Interviewer: The target is a CutC copper homeostasis protein homolog from Bacteroidota: MVEVEICIDCTEEEAALANASAALEGGAHRIECCSHMDVGGLTVAPSILAQIKSLVGSKVEVLAMVRPHEGGFHYALPEKHLIIEQAEAAVDAGADGIVFGALSGASIDHLLVSHLMHLAETEGIQTTFHRAFDVLTDPDQAAQELSELGVDRILTAGASWESGDSAANSLHRLSHYIGTAHDIEWVIGGGVSPSNVNQILTSIPEGNISMHAYSSLLVEGRTNSKLVAQFVREVASY

The starting minibinder is: MSRDRRRRERRIEQAYRRWLKRYQRRYDRLKEEFREAERDGDDSEERRELREAMAELGVFMLLFAERYLRAMEKMGRER

The predicted pose of the binder on its target:
Amino acid sequence: MVEVEICIDCTEEEAALANASAALEGGAHRIECCSHMDVGGLTVAPSILAQIKSLVGSKVEVLAMVRPHEGGFHYALPEKHLIIEQAEAAVDAGADGIVFGALSGASIDHLLVSHLMHLAETEGIQTTFHRAFDVLTDPDQAAQELSELGVDRILTAGASWESGDSAANSLHRLSHYIGTAHDIEWVIGGGVSPSNVNQILTSIPEGNISMHAYSSLLVEGRTNSKLVAQFVREVASY
Amino acid sequence: MSRDRRRRERRIEQAYRRWLKRYQRRYDRLKEEFREAERDGDDSEERRELREAMAELGVFMLLFAERYLRAMEKMGRER
């Protein structure tokens, strides 16, 4: 079964709760809570996260983005401390999982990722490495490292971050990832919509995957429950 | 009840030992790289980077210990 993950904008409290409610009403299995979607998603306020978790309960899994600023993914030590603090706060607020990404040189930031995995293991929460993965020039090595560390999911468009290409234009790379890294759940995002998700699914091999959407499910900047429901139906019909 | 608590305590302890062992292996690799840089005569930049990496590892080992203590304290507060 292919699960549906919906990213929602959680910058402002009232909108965040409406967006979470729309995802729940539409039948999403999981939500990724982010602030400041205009810069690709940053850490969500713990008070908003707690309210979202209270709203959806156990019906929808709640993942919290942990990304402290809009800049790159190579962090100085004080920023790594901030990331750890933000992850701790997300867990304390009731997150079912954390979404993070950090790089060191041309590789993942092994120490920071290891610490976040230790946190996740001791708290019993899920982990997703986000689209920092798409920055890497050797994604096969990175996927192997993340799998060895026990990371549950990788979020990818299947294309380099700089290219801006969508998942629908990156099917060969996505097929490669799914076919070679079986211990990871591949969360496929980047231009995914109700209108193209069936084509994407029929064009890639069977495997451990989820479909991720955000912008295609908005009406006037708000997550729309009917579009979420349409997306869920298209994924389920596969 | 006390059996379930002991099982969770063991799991938390095992997770801490596993992650600490990974860090020890990482430390050993960095130490070896530092020795190689000294032998090759590669001077200030590579050795400085390796020293910074080893210092950062020390900070993370302390953070791992703190995480373990928080997990044990949290379990002790649960009813």

Designer: Every structure and binding effect here is predicted; none comes from measurement.

Interviewer: The first step puts glutamate in place of the binder's Arg70, which forms salt bridges with the target's Glu88 and Asp92, and valine in place of Ala71, which grazes the target's Thr122. Is binding diminished?

Designer: Yes, it is predicted to be. Glu70 finds no steady partner, and Val71 only brushes the target. Facing two carboxylates with a third is the likely cost. The starting design remains our template, the best so far.

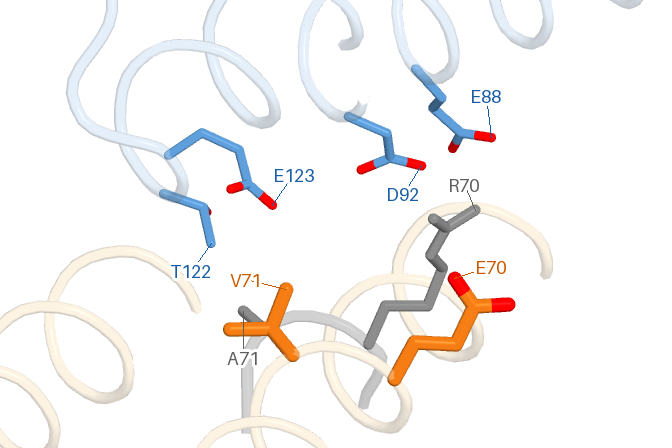
Glu70 and Val71 near the target's Glu88, Asp92, Thr122 and Glu123, with old side chains gray, new ones orange and target residues blue. Here and below, any dashes link polar atoms that lie close in one sampled model; the description keeps to bonds found in a majority of the models.

Interviewer: Next, isoleucine replaces Leu63, which skims the target's His81, Ile84 and His115. Phenylalanine replaces Arg67, salt-bridged to Glu88 and Glu123, and arginine replaces Lys74, paired with Glu123. Variant and template bind about equally: true or false?

Designer: False; the variant is predicted to bind better and becomes the template. Ile63 packs against those three residues, Phe67 lies against the target's Glu88, His115, His118, Leu119 and Thr122, and Arg74 bridges Asp92 and Glu123. Fuller packing may outweigh the lost salt bridges, though no mutation can be credited alone.

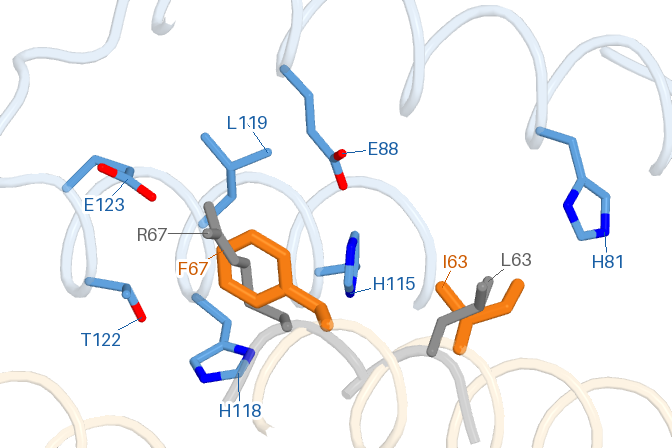
Phe67 and Ile63 with the target's His81, His115, His118 and Leu119.

Interviewer: Now tyrosine replaces Arg26, which touches the target's Leu111. Leucine replaces both Phe60, which lies against Lys80, Leu111, Leu112 and His115, and the new Ile63. Does that give better affinity?

Designer: No, far poorer predicted affinity, with no reliable placement on the target. Shrinking Phe60 may undermine the hydrophobic center, but any of the three could be responsible.

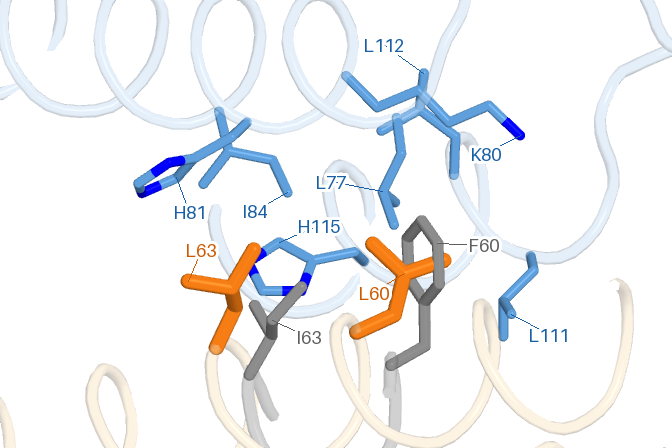
Leu60 and Leu63 near the target's Lys80, Ile84, Leu111 and His115.

Interviewer: Does recognition improve with phenylalanine in place of Leu57, which contacts the target's Leu111, and asparagine in place of the broadly packed Phe67?

Designer: No, modelled recognition worsens. Phe57 keeps the same partner. Asn67 hydrogen-bonds to the target's His118 but gives up Glu88, His115 and Thr122, so a small amide probably covers this patch too poorly.

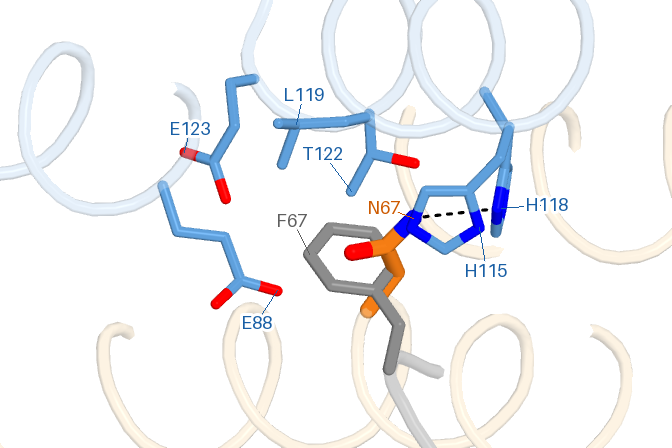
Asn67 beside the target's His115, His118, Leu119 and Thr122.

Interviewer: The binder's Arg22 hydrogen-bonds to the backbone of the target's Glu148. Does tyrosine in its place weaken or strengthen the association?

Designer: It strengthens it in the prediction, and we carry it forward. Tyr22 rests against the target's Ser114 and Leu149. A ring covering that leucine plausibly offers more than a hydrogen bond competing with water.

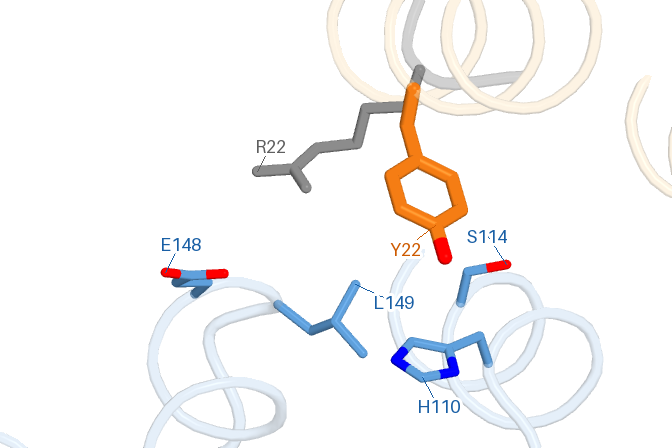
Tyr22 with the target's His110, Ser114, Glu148 and Leu149.

Interviewer: Is binding diminished by leucine in place of Ala15, which sits against the target's Glu121?

Designer: Yes, predicted binding falls sharply. Leu15 still touches Glu121, but the binder's Arg11 and Arg18 stop packing against it. The extra bulk may crowd a close approach.

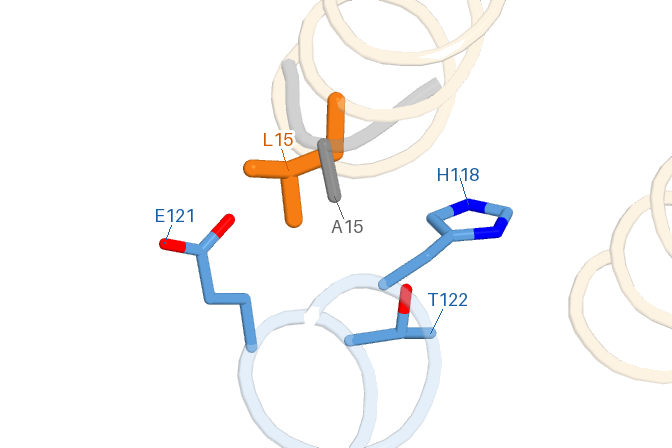
Leu15 near the target's His118, Glu121 and Thr122.

Interviewer: Take phenylalanine in place of Arg26, which now leans on the target's His110. The variant binds about as well as the template: true or false?

Designer: False; it is predicted to bind far worse, and no dependable arrangement of the complex emerges. Losing that one contact doesn't explain so large a drop.

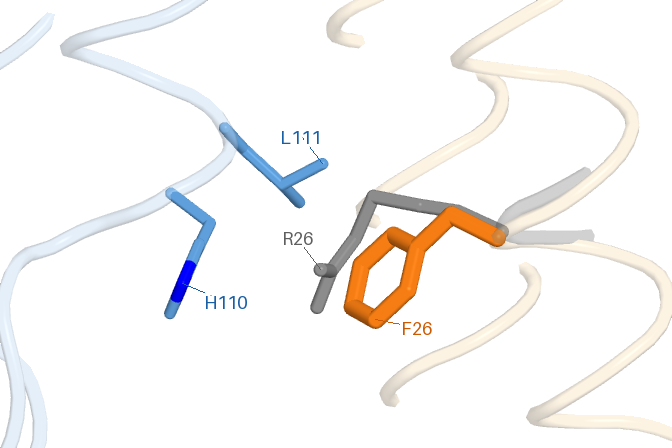
Phe26 near the target's His110 and Leu111, with the variant laid onto the earlier design's pose.

Interviewer: Does phenylalanine in place of Arg26 give better affinity than the template when glutamine also replaces Ala71, which hardly reaches the target's Thr122?

Designer: Yes, better predicted affinity, and both mutations stay. Phe26 packs against the target's His110 and Leu111, and the longer Gln71 settles on Thr122. Only Gln71 distinguishes this variant from the previous one, so it may help anchor the binder, though one contact hardly accounts for the reversal.

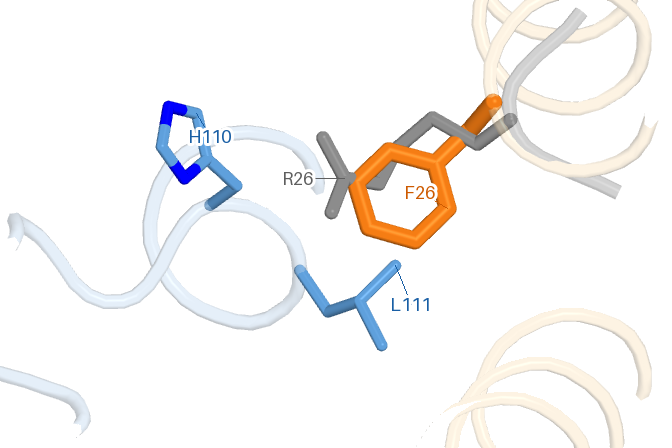
Phe26 alongside the target's His110 and Leu111.

Interviewer: The binder's Trp19 spans the target's Ser114, Met117, His118 and Leu149 and hydrogen-bonds to Glu121. Does recognition improve with histidine there, plus threonine in place of Leu57, which touches Leu111?

Designer: No, it is expected to worsen. Thr57 retains its contact. His19 hydrogen-bonds to the target's His118 and Glu121 but loses Ser114 and Leu149, which suggests that the larger ring's coverage matters.

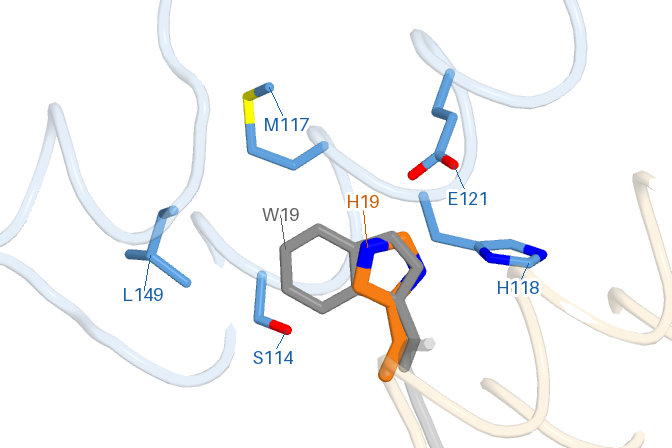
His19 among the target's Ser114, Met117, His118, Glu121 and Leu149.

Interviewer: Does isoleucine in place of Val59, which rests on the target's Leu77, weaken or strengthen the association?

Designer: Neither, by prediction, so valine stays. Ile59 meets the same leucine, and its extra carbon apparently adds little.

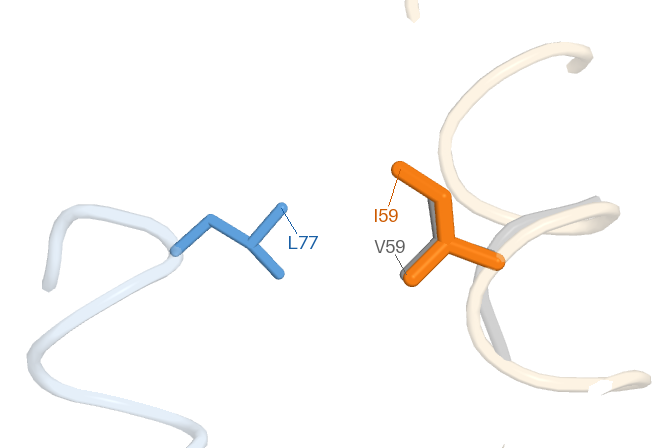
Ile59 next to the target's Leu77.

Interviewer: Now leucine replaces Ala15, beside the target's Glu121, histidine replaces the wide-reaching Trp19, and lysine replaces Gly58, which has no lasting contact. Is binding diminished?

Designer: Yes, greatly, in the model. Leu15 stays against Glu121, His19 keeps only the target's His118, and Lys58 finds no partner. The result fits the earlier cost of leucine alone, perhaps compounded by the smaller ring.

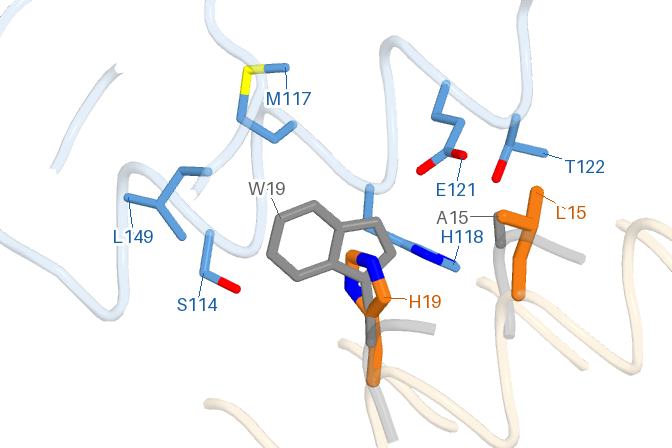
His19 and Leu15 near the target's Met117, His118, Glu121 and Leu149.

Interviewer: Asparagine replaces Arg11, which touches the target's Gly124 and hydrogen-bonds to the backbone of Thr122. Tyrosine replaces Glu56, which pairs with Lys80 and touches Leu111 but lies near the like-charged Asp109. Binding is about equal: true or false?

Designer: False; predicted binding is far worse, with no convincing docked position. Removing two polar anchors may outweigh any relief of repulsion, but their shares can't be separated.

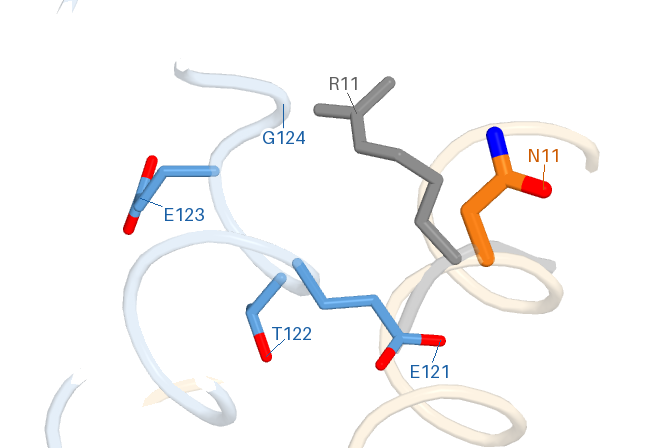
Asn11 near the target's Thr122 and Gly124, with the variant laid onto the earlier design's pose.

Interviewer: The binder's Phe67 currently contacts the target's His115, His118, Leu119 and Thr122. Does tryptophan in its place give better affinity?

Designer: No, much poorer computed affinity. Trp67 keeps only His118 and Thr122, while the binder's Ile63 and Gln71 also lose contacts. The double ring seems too bulky to sit here without displacing its neighbors.

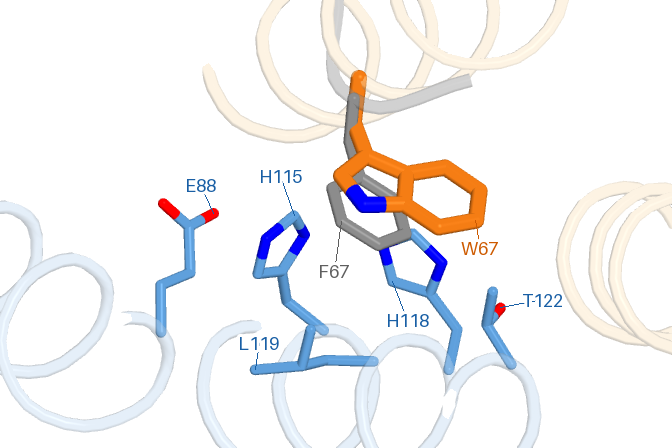
Trp67 with the target's His115, His118, Leu119 and Thr122.

Interviewer: Does recognition improve with threonine in place of Leu57, on the target's Leu111, and alanine in place of Phe64, on His118?

Designer: Yes, predicted recognition improves, making this the template. Thr57 holds Leu111, while Ala64 only skims the target. The binder's Tyr16 now packs on His118, Tyr23 reaches Ser114, and Tyr22 hydrogen-bonds to His110. Removing a ring may let the first helix settle closer, though neither mutation is tested alone.

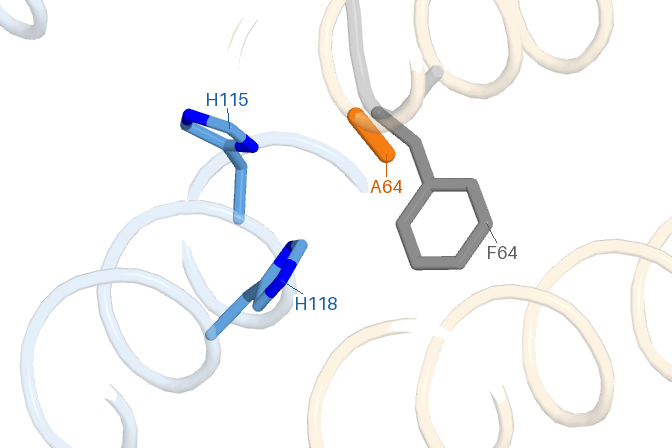
Ala64 near the target's His115 and His118.

Interviewer: Leucine replaces Phe60, still against the target's Lys80, Leu111, Leu112 and His115, and tyrosine replaces Phe67, on the patch around Leu119. Is the association weakened or strengthened?

Designer: Weakened, according to the prediction. Leu60 retains only Leu111. Tyr67 gains a hydrogen bond to the target's Glu123 but loses His115. The new bond probably can't repay the missing packing.

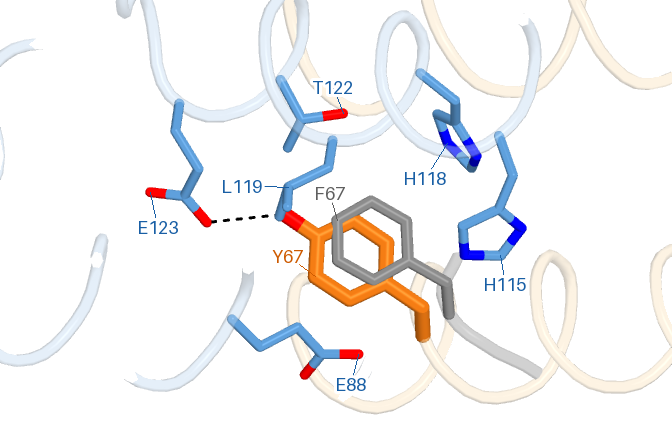
Tyr67 beside the target's His115, His118, Leu119 and Glu123.

Interviewer: Is binding diminished with leucine in place of Tyr16, which packs on the target's His118, and tyrosine in place of Phe60, with its four partners?

Designer: Yes, predicted binding is diminished. Leu16 scarcely reaches His118, and Tyr60 loses the target's Lys80. The shorter side chain or the added hydroxyl could each loosen the fit.

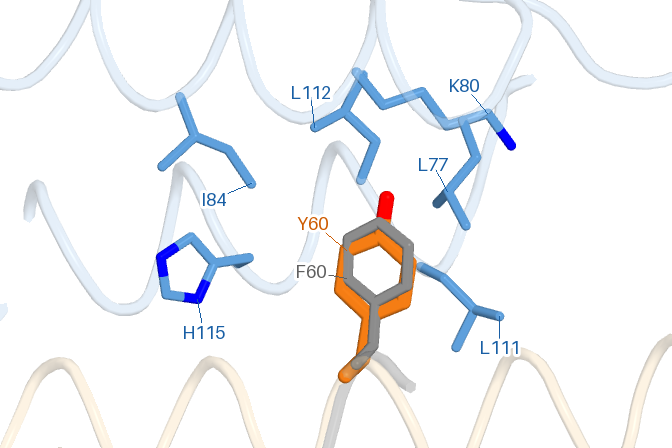
Tyr60 near the target's Lys80, Leu111, Leu112 and His115.

Interviewer: Which design is best overall?

Designer: The standing template, predicted to bind far better than the start, with a confidently modelled interface. It carries Tyr22, Phe26, Thr57, Ile63, Ala64, Phe67, Gln71 and Arg74: MSRDRRRRERRIEQAYRRWLKYYQRFYDRLKEEFREAERDGDDSEERRELREAMAETGVFMLIAAEFYLRQMERMGRER

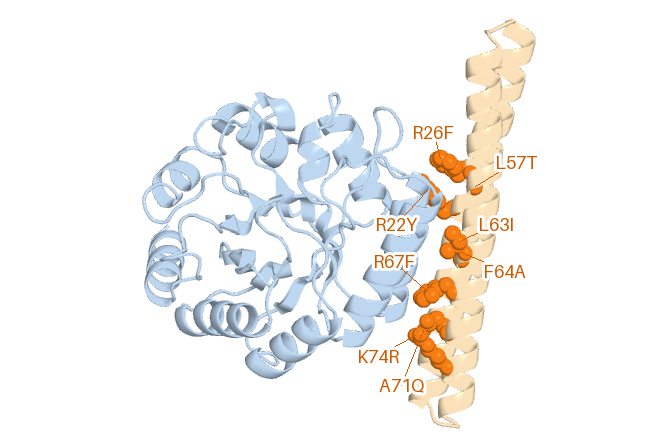
The whole final complex, with the target pale blue, the binder pale orange and side chains that differ from the start as orange spheres.

Interviewer: What does this target want from a binder?

Designer: The predictions favor well-fitted rings along the target's helix from His110 to Glu123. On the binder's first helix, these are Tyr16, Trp19, Tyr22 and Tyr23, plus Phe26, which is favored only alongside Gln71. On the second, Phe60 and Phe67 cover the target's leucines and histidines, supported by Ile63 and by valine or isoleucine at 59.

Small residues suit binder position 15 and, together with Thr57, position 64. Around the edge, the favored designs keep complementary charges: Arg18 for the target's Glu121, Glu56 for Lys80 and Arg70 for Glu88.

The predictions argue against leucine at 15 and tryptophan at 67. Less certainly, because those mutations come in combinations, they discourage an acid at 70, removing Arg11 and Glu56 together, and shrinking the rings at 19, 60 or 67, even in exchange for a hydrogen bond.